# Fitting a minibinder to the chaperone Tir

An arginine at the end of a helix, just ahead of a Gly-Gly-Pro loop, is the landmark of this site on the molecular chaperone Tir from Noviherbaspirillum. Nearby lie a largely hydrophobic sheet and an acidic loop. All structures and binding outcomes here come from computation, and none has been measured.

Target sequence: MTANYRYLIEDFCKLCGLENSGQIMRGGPVVVDGSMFSLIYSETVNPDIMFIYCDCGDVPLGRQADAYKALLEANLFLYTGTGPSFTVSDETGRVLLVDQYPLRDKSAPEELRNVLSQLAALAKEWRTDHFLEKSASRFRSSSARIPGLNWPS

Starting binder, 63 residues: KVKISKEQFLFFPYLFYKVLLRFLRIRGKSTEEAIEKVEEEFEEILEEYENSEDDEFEVNVAN

The two are predicted to dock like this:
Amino acid sequence: MTANYRYLIEDFCKLCGLENSGQIMRGGPVVVDGSMFSLIYSETVNPDIMFIYCDCGDVPLGRQADAYKALLEANLFLYTGTGPSFTVSDETGRVLLVDQYPLRDKSAPEELRNVLSQLAALAKEWRTDHFLEKSASRFRSSSARIPGLNWPS
Amino acid sequence: KVKISKEQFLFFPYLFYKVLLRFLRIRGKSTEEAIEKVEEEFEEILEEYENSEDDEFEVNVAN
């Protein structure tokens, strides 16, 4: 419902000390923990869901295939039926982390703040090493962890 | 406070509505009237930002 979205964004802004809830509700970005988000709602599309988009940045040009594979592997780890997903914009080639947030009759701005912080942490992990460094990636499958098993390269 | 260019600012609403409209048309669950309403919502938002006299926009930064 449009009112539930409006109340949530207004309460979120109050919680976080933000002055321009109207900008957010018109699709403008908000920065949380260093990551840029869009919190989009359309009653016509789905009156019960707010859509979350997080800009994670570029794909490393010299390693695109490896990076895309790492993003797909991360998605498998994140999959719980409705969990967040890493995507690549067909227009810009940038990585977007996307999620759905169910709207409730009672506003829960602290819950939203926690969700955004969790997504921002994933986006920051991506920006740090693009999930391509052995020691940094918790989402990557590694043949070194399974003795005797070799995957075709 | 952080300022970003109009182009960076418009990226998010543009992306959202573009993806959303494509989803609505592919899934076939929405009437043409509903799709046109969403298109109108997007065009109004985009026009408001594009017609702004400002070349930069302050964005909300959470603590």

The binder lays its first helix across the sheet, brings its second alongside target Arg26, and runs its C-terminal tail along the strand holding target Val31. Each step changes binder residues in the template, meaning the best design so far, and is judged against it.

## Step 1: Pro13Ala + Ile26Arg + Glu41Asp

Binder Pro13, in the first helix, rests on target Gly27. Binder Ile26 and Glu41, in the first and second helices, have no lasting target contact. Predicted affinity after these changes is essentially unchanged, and the template stays.

Ala13 only grazes target Gly27, the other new side chains find no partner, and binder Leu20 slips off target Val45. The proline's contact is probably minor, although offsetting effects are possible.

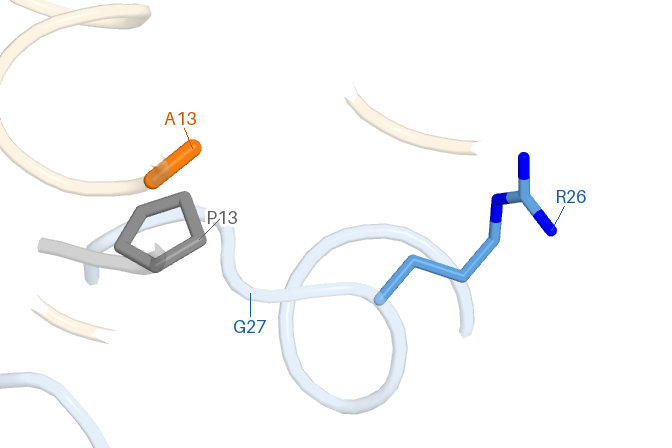
Pro13Ala beside target Arg26 and Gly27, with the old side chain gray, the new one orange and target residues blue. Each close-up shows one of several predicted models, with close polar atoms joined by dashes; the text counts only contacts that most of the models share.

## Step 2: Phe11Leu

Binder Phe11, in the first helix, lies against target Thr92 and Leu96. Under this change the computed affinity hardly moves, so Phe11 remains.

The shorter leucine holds neither contact. That it costs so little suggests that this ring contributes little to the interface.

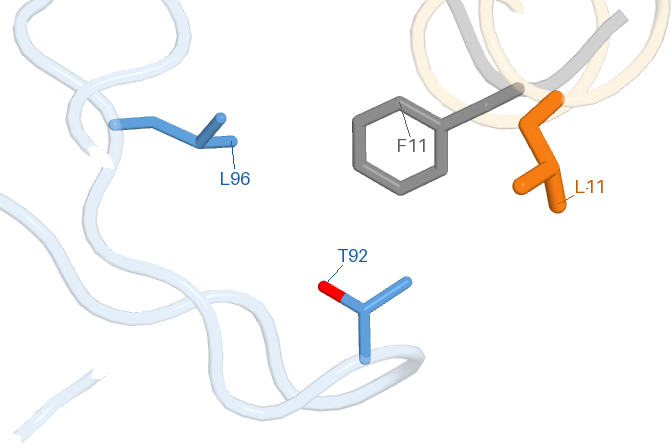
Phe11Leu near target Thr92 and Leu96.

## Step 3: Asn60Tyr

Binder Asn60, in the tail, nestles among target Leu18, Asn20, Ile24 and Val30. It hydrogen-bonds to the backbone of target Asn20, while its own backbone pairs with target Val31. Predicted binding goes down with tyrosine here, and the change is dropped.

The variant has no reliably placed complex, so its contacts cannot be read. A plausible explanation is that a large ring cannot reproduce the close fit and hydrogen bonding of a compact amide.

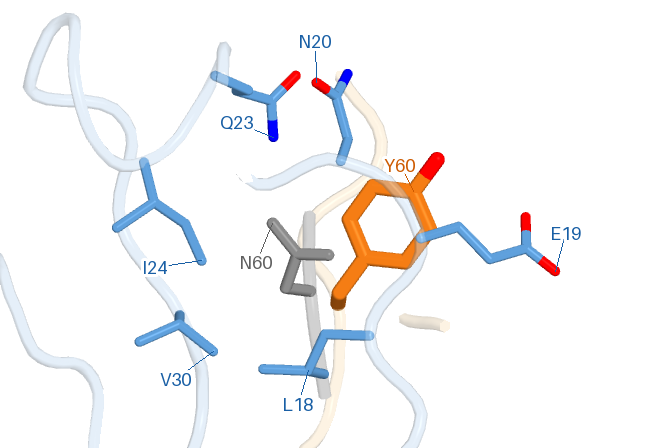
Asn60Tyr among target Leu18, Asn20, Ile24 and Val30.

## Step 4: Val2Ile + Phe16Gly + Phe23Glu

In the first helix, binder Phe16 leans on target Ile40, while Phe23 has no regular partner. Nor does binder Val2, in the first strand. When these changes are modeled, the complex is greatly stabilized, and this variant becomes the template.

Ile2 brushes target Val31 and Met36, Gly16 keeps only a faint touch on target Ile40, and Glu23 lies against target Phe51. Binder Val19 now reaches target Ile40, and binder Leu20 reaches target Tyr41. Removing a rigid ring may let the helix settle onto the sheet, and glutamate can pack through its methylenes while leaving its charge in water. No change is tested alone, so the credit belongs to the set.

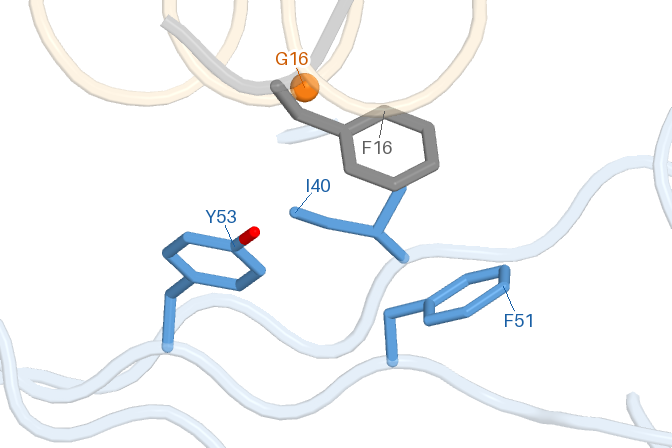
Phe16Gly facing target Ile40, Phe51 and Tyr53.

## Step 5: Lys6Arg

Binder Lys6, early in the first helix, makes no sustained target contact. The variant is predicted to perform on par with the template and is not adopted.

Arg6 keeps the positive charge and likewise stays clear of the target. Binder Leu20 loses target Tyr41 at no evident cost, suggesting that this contact is dispensable.

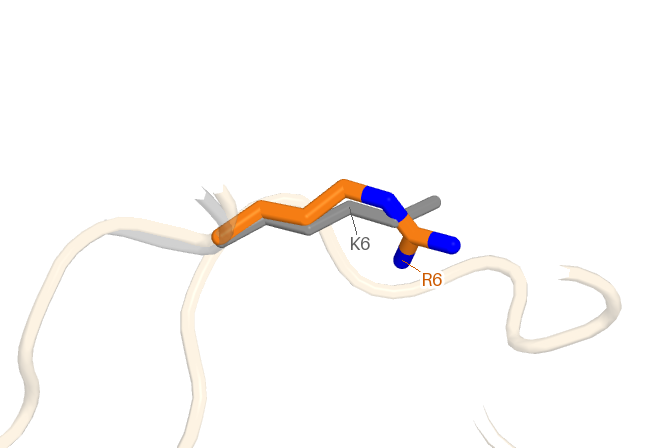
Lys6Arg, with no target residue near enough to be drawn.

## Step 6: Phe11Gly + Leu15His + Asn63Thr

In the template, binder Phe11 touches target Thr92, and Leu15, a helical turn later, sits on target Tyr53. The terminal binder Asn63 hydrogen-bonds to the backbone of target Cys16 and, through its own backbone, to target Arg113. Predicted affinity after these changes is sharply reduced, and none is kept.

Gly11 touches nothing. His15 trades target Tyr53 for Leu96 and a hydrogen bond to Ser89, while Thr63 merely skims target Asp33 and Arg113. Binder Val19 and Leu20 also lose packing. A polar ring on a hydrophobic patch, a more flexible helix and a looser tail could each contribute.

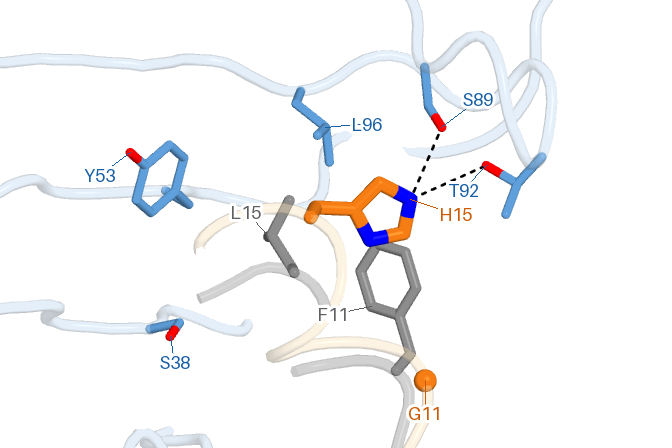
Leu15His and Phe11Gly near target Tyr53, Ser89, Thr92 and Leu96.

## Step 7: Phe11Trp + Leu15Val + Glu48Lys

Binder Phe11 and Leu15 meet target Thr92 and Tyr53, respectively. Binder Glu48, in the second helix, forms a salt bridge with target Arg26. Under these changes the modeled affinity moves downward, and the template stands.

Trp11 spreads over target Asp55, Thr92 and Leu96, but Val15 falls short of target Tyr53, and Lys48 puts a positive charge beside target Arg26. Repulsion and lost packing probably outweigh anything the larger ring adds.

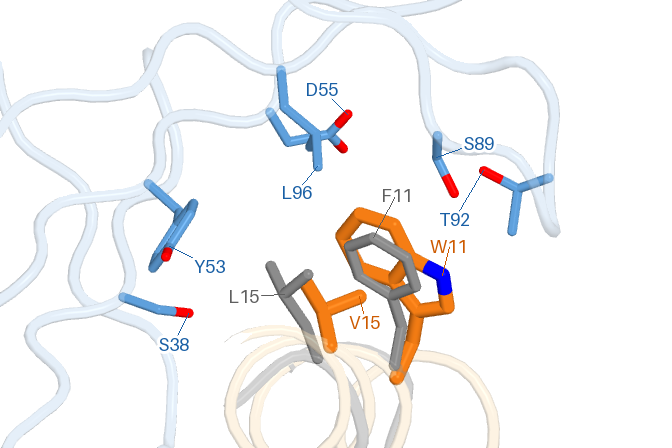
Phe11Trp and Leu15Val near target Tyr53, Asp55, Thr92 and Leu96.

## Step 8: Tyr14Trp + Leu20Ile + Val61Met

Binder Tyr14, in the first helix, packs against and hydrogen-bonds to target Glu91. Further along, binder Leu20 covers target Ile40, Tyr41, Ser42, Val45 and Phe51, and in the tail binder Val61 touches target Val31. Computed binding goes down with this combination, which is set aside.

Trp14 keeps the packing without the hydrogen bond, and Met61 still meets target Val31. Ile20 gives up target Tyr41 and Phe51, and binder Glu23 shifts from target Phe51 to Val45. Isoleucine branches closer to the backbone and may fit less well, though the lost hydrogen bond could matter too.

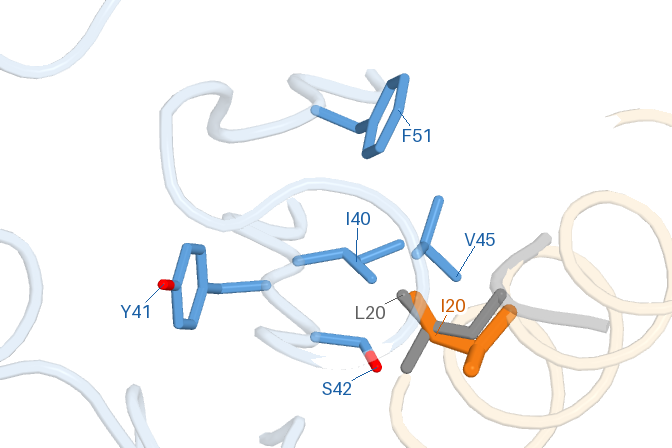
Leu20Ile against target Ile40, Tyr41, Ser42, Val45 and Phe51.

## Step 9: Lys1Met + Leu20Ile + Asn60Arg

Binder Lys1, at the N-terminus, has no stable partner. Binder Leu20 covers the patch around target Ile40, and Asn60 fills the niche by target Asn20. In the model, these changes strongly destabilize the complex, so they are discarded.

Met1 stays free, and Ile20 again misses target Tyr41 and Phe51. Arg60 keeps the backbone pairing with target Val31 but packs only on target Leu18, with no hydrogen bond to target Asn20. The fall is larger than in step 8, which also has Ile20, making position 60 a likely contributor.

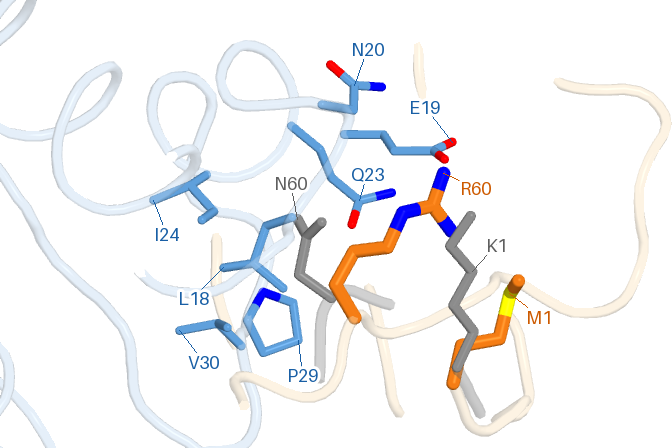
Asn60Arg and Lys1Met near target Leu18, Glu19, Asn20, Ile24 and Val30.

## Step 10: Phe9Leu + Glu48Leu + Asn60Tyr

Binder Phe9, in the first helix, lies over target Gln23, Gly28 and Pro29. Binder Glu48 pairs with target Arg26, and Asn60 bonds to the target Asn20 backbone. The variant is predicted to perform far worse than the template, which is retained.

Leu9 reaches only target Pro29, and Leu48 touches target Arg26 without a salt bridge. Tyr60 keeps its backbone pairing but lies on target Glu19 instead of filling the niche. Together with step 3, this suggests that the ring does not fit, though the other losses may add to the damage.

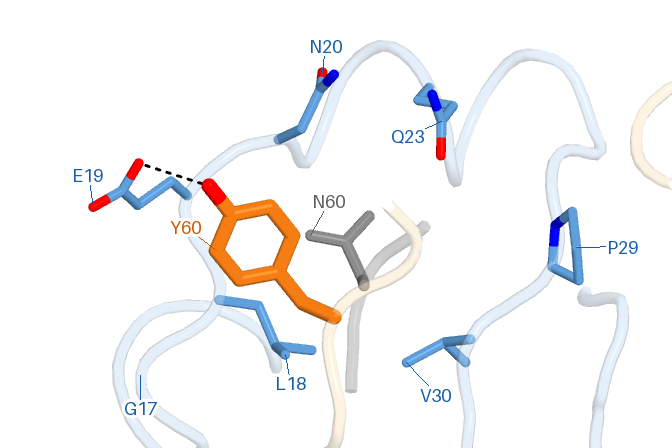
Asn60Tyr near target Leu18, Glu19, Asn20 and Val30.

## Step 11: Tyr49Ser

Binder Tyr49, in the second helix, lies along target Arg26 and hydrogen-bonds to its backbone. Predicted affinity after this single change is greatly reduced, so Tyr49 stays.

Ser49 has no lasting target contact, and distant contacts go too, including binder Val19 with target Ile40 and binder Asn63 with target Arg113. Serine retains a hydroxyl but lacks the ring's reach and surface. The tyrosine may both grip the target and support the binder's own fold.

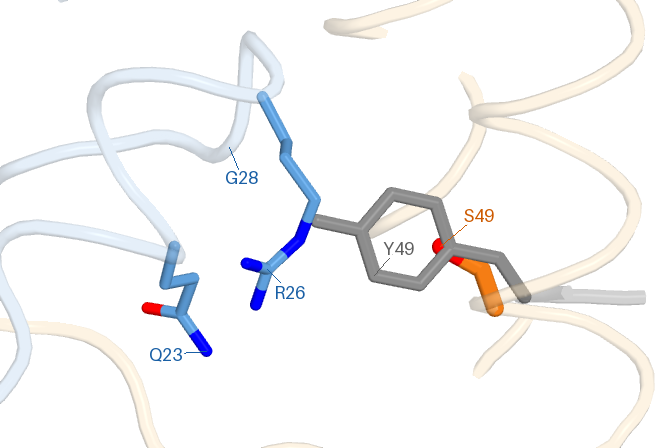
Tyr49Ser beside target Gln23, Arg26 and Gly28.

## Step 12: Phe9Lys + Phe12Trp + Asn63Leu

Binder Phe9 and Phe12 flank target Pro29, with Phe12 also touching target Met36. Binder Asn63 ties the tail to target Cys16 and Arg113. Under these changes the computed affinity moves steeply downward, and all are rejected.

No dependable binding arrangement emerges, so contacts cannot explain the result. Adding charge and bulk around the target proline may disrupt packing, and leucine has no side-chain hydrogen bond to offer.

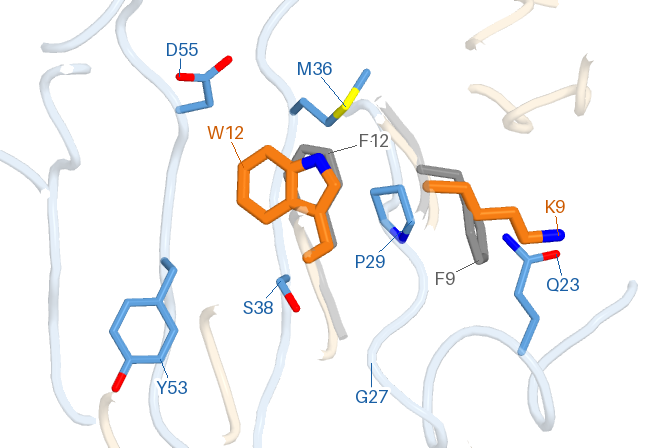
Phe12Trp and Phe9Lys around target Gln23, Pro29 and Met36.

## Step 13: Glu48Val

This change tests binder Glu48, the salt-bridge partner of target Arg26, by itself. Predicted binding goes down, and the glutamate is kept.

Val48 still touches target Arg26 but cannot balance its charge. New hydrogen bonds, from binder Glu41 to target Thr44 and binder Tyr49 to the target Gln23 backbone, accompany lost packing along the first helix. With lysine and leucine also appearing in poorer variants, the negative charge is probably what counts here.

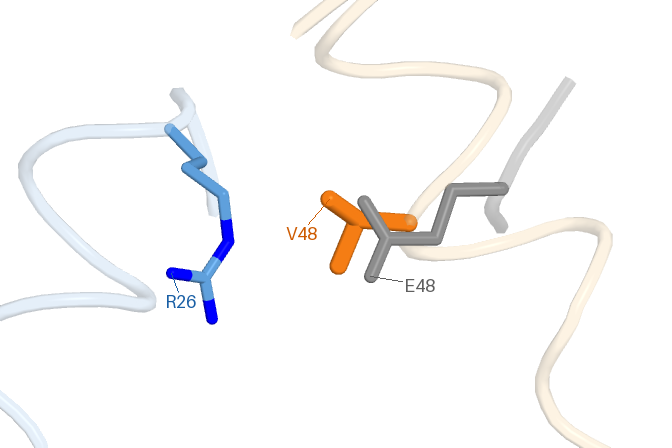
Glu48Val next to target Arg26.

## Step 14: Lys1Leu

Binder Lys1 has no persistent target contact in the template. When leucine is modeled there, the complex is about as stable as before, and the template carries on.

Leu1 finds no partner either, and binder Tyr14 loses its packing on target Glu91 without apparent penalty. The chain end seems tolerant, which makes Lys1Met an unlikely cause of the drop in step 9.

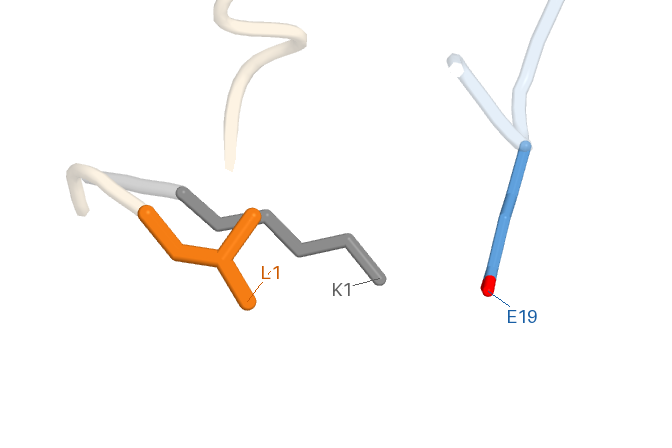
Lys1Leu near target Glu19.

## Step 15: Tyr14Phe + Leu15Ile + Asn51Glu

Binder Tyr14 hydrogen-bonds to target Glu91, and Leu15 rests on target Tyr53. Binder Asn51, in the second helix, has no steady partner. This variant is predicted to perform much worse than the template and goes no further.

Phe14 still packs on target Glu91 but has no hydroxyl to bond with, and Glu51 stays free. Ile15 leaves target Tyr53 and only brushes Ser89 and Leu96. Histidine, valine and isoleucine all miss that target tyrosine, hinting that leucine's shape matters, although none is tested alone.

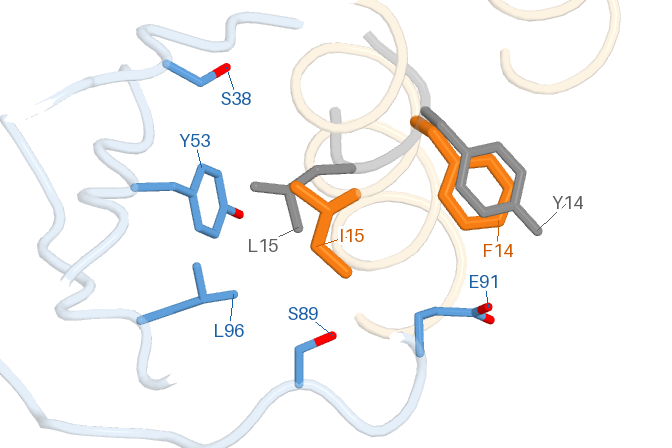
Leu15Ile and Tyr14Phe near target Tyr53, Ser89, Glu91 and Leu96.

## Step 16: Phe9Ala + Phe42Tyr + Asn60Ala

Binder Phe9 covers the target's Gly28-Pro29 loop, and Asn60 occupies its niche by target Asn20. Binder Phe42, in the second helix, does not engage the target. Modeled affinity after these changes is heavily reduced, leaving the template in place.

Ala9 scarcely reaches target Pro29, and Tyr42 gains nothing. Ala60 keeps target Leu18, Val30 and the backbone pairing, but loses target Ile24 and the hydrogen bond to Asn20. Smallness alone is probably not enough at position 60, though the missing ring at position 9 confounds the comparison.

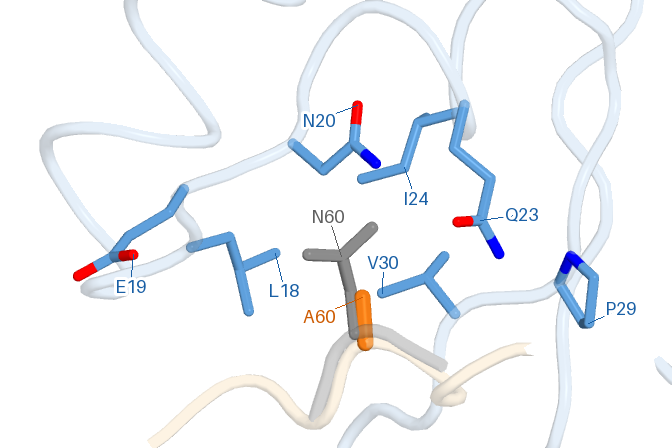
Asn60Ala among target Leu18, Asn20, Ile24 and Val30.

## Step 17: Gly16Arg

Binder Gly16, carried since step 4, makes only glancing contact with target Ile40. Under this change the predicted affinity moves upward, and the variant becomes the template.

Arg16 packs against target Ile40 and hydrogen-bonds to the backbone of target Tyr41, while binder Leu20 lets go of target Tyr41 and binder Val38 of target Thr44. A long, flexible side chain can probably follow this surface in a way the original phenylalanine cannot, and it ends in a hydrogen-bond donor. Arginine also favors a helix more than glycine does.

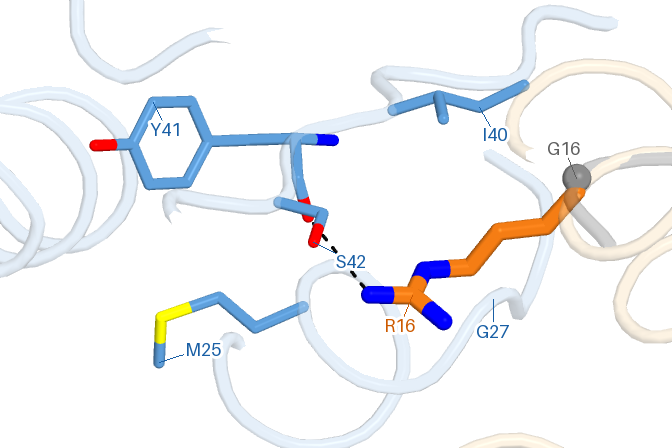
Gly16Arg beside target Ile40, Tyr41 and Ser42.

## The resulting design

The best design overall comes from step 17 and differs from the start by Val2Ile + Phe16Arg + Phe23Glu. It is predicted to bind far better than the starting binder, with a confidently modeled interface.

Final binder: KIKISKEQFLFFPYLRYKVLLRELRIRGKSTEEAIEKVEEEFEEILEEYENSEDDEFEVNVAN

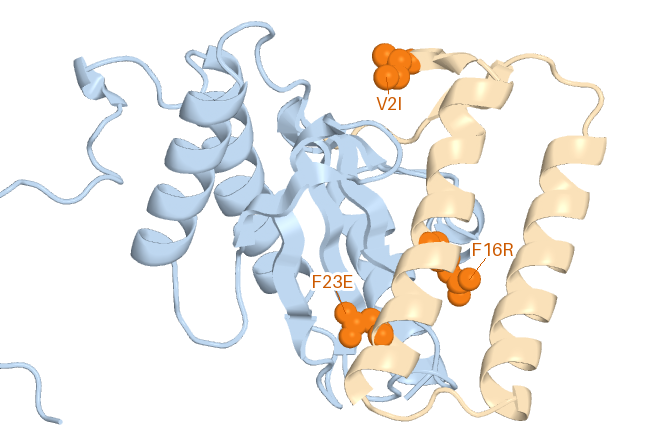
The final complex, with the target pale blue, the binder pale orange and side chains that differ from the start as orange spheres.

## What the target wants

Single changes give the clearest guidance. The predictions favor a compact, hydrogen-bonding asparagine at binder position 60, an acid at 48 facing target Arg26, and arginine over glycine at 16, beside target Ile40 and Tyr41. They strongly favor tyrosine over serine at 49, although its target contact does not persist in the final model.

Combined changes suggest, less firmly, keeping binder Phe9 and Phe12 around target Pro29, Leu15 on target Tyr53, and Leu20 on target Ile40 and Val45. The same holds for binder Tyr14 by target Glu91, Glu23 by target Phe51, and Asn63 at the end of the tail. Binder positions 1, 6 and 11 tolerate the single changes tried.

The predictions disfavor bulky replacements at binder position 60, a neutral or positive side chain at 48, and a small one at 49. More tentatively, they argue against losing the ring at 9 or putting beta-branched residues at 15 and 20.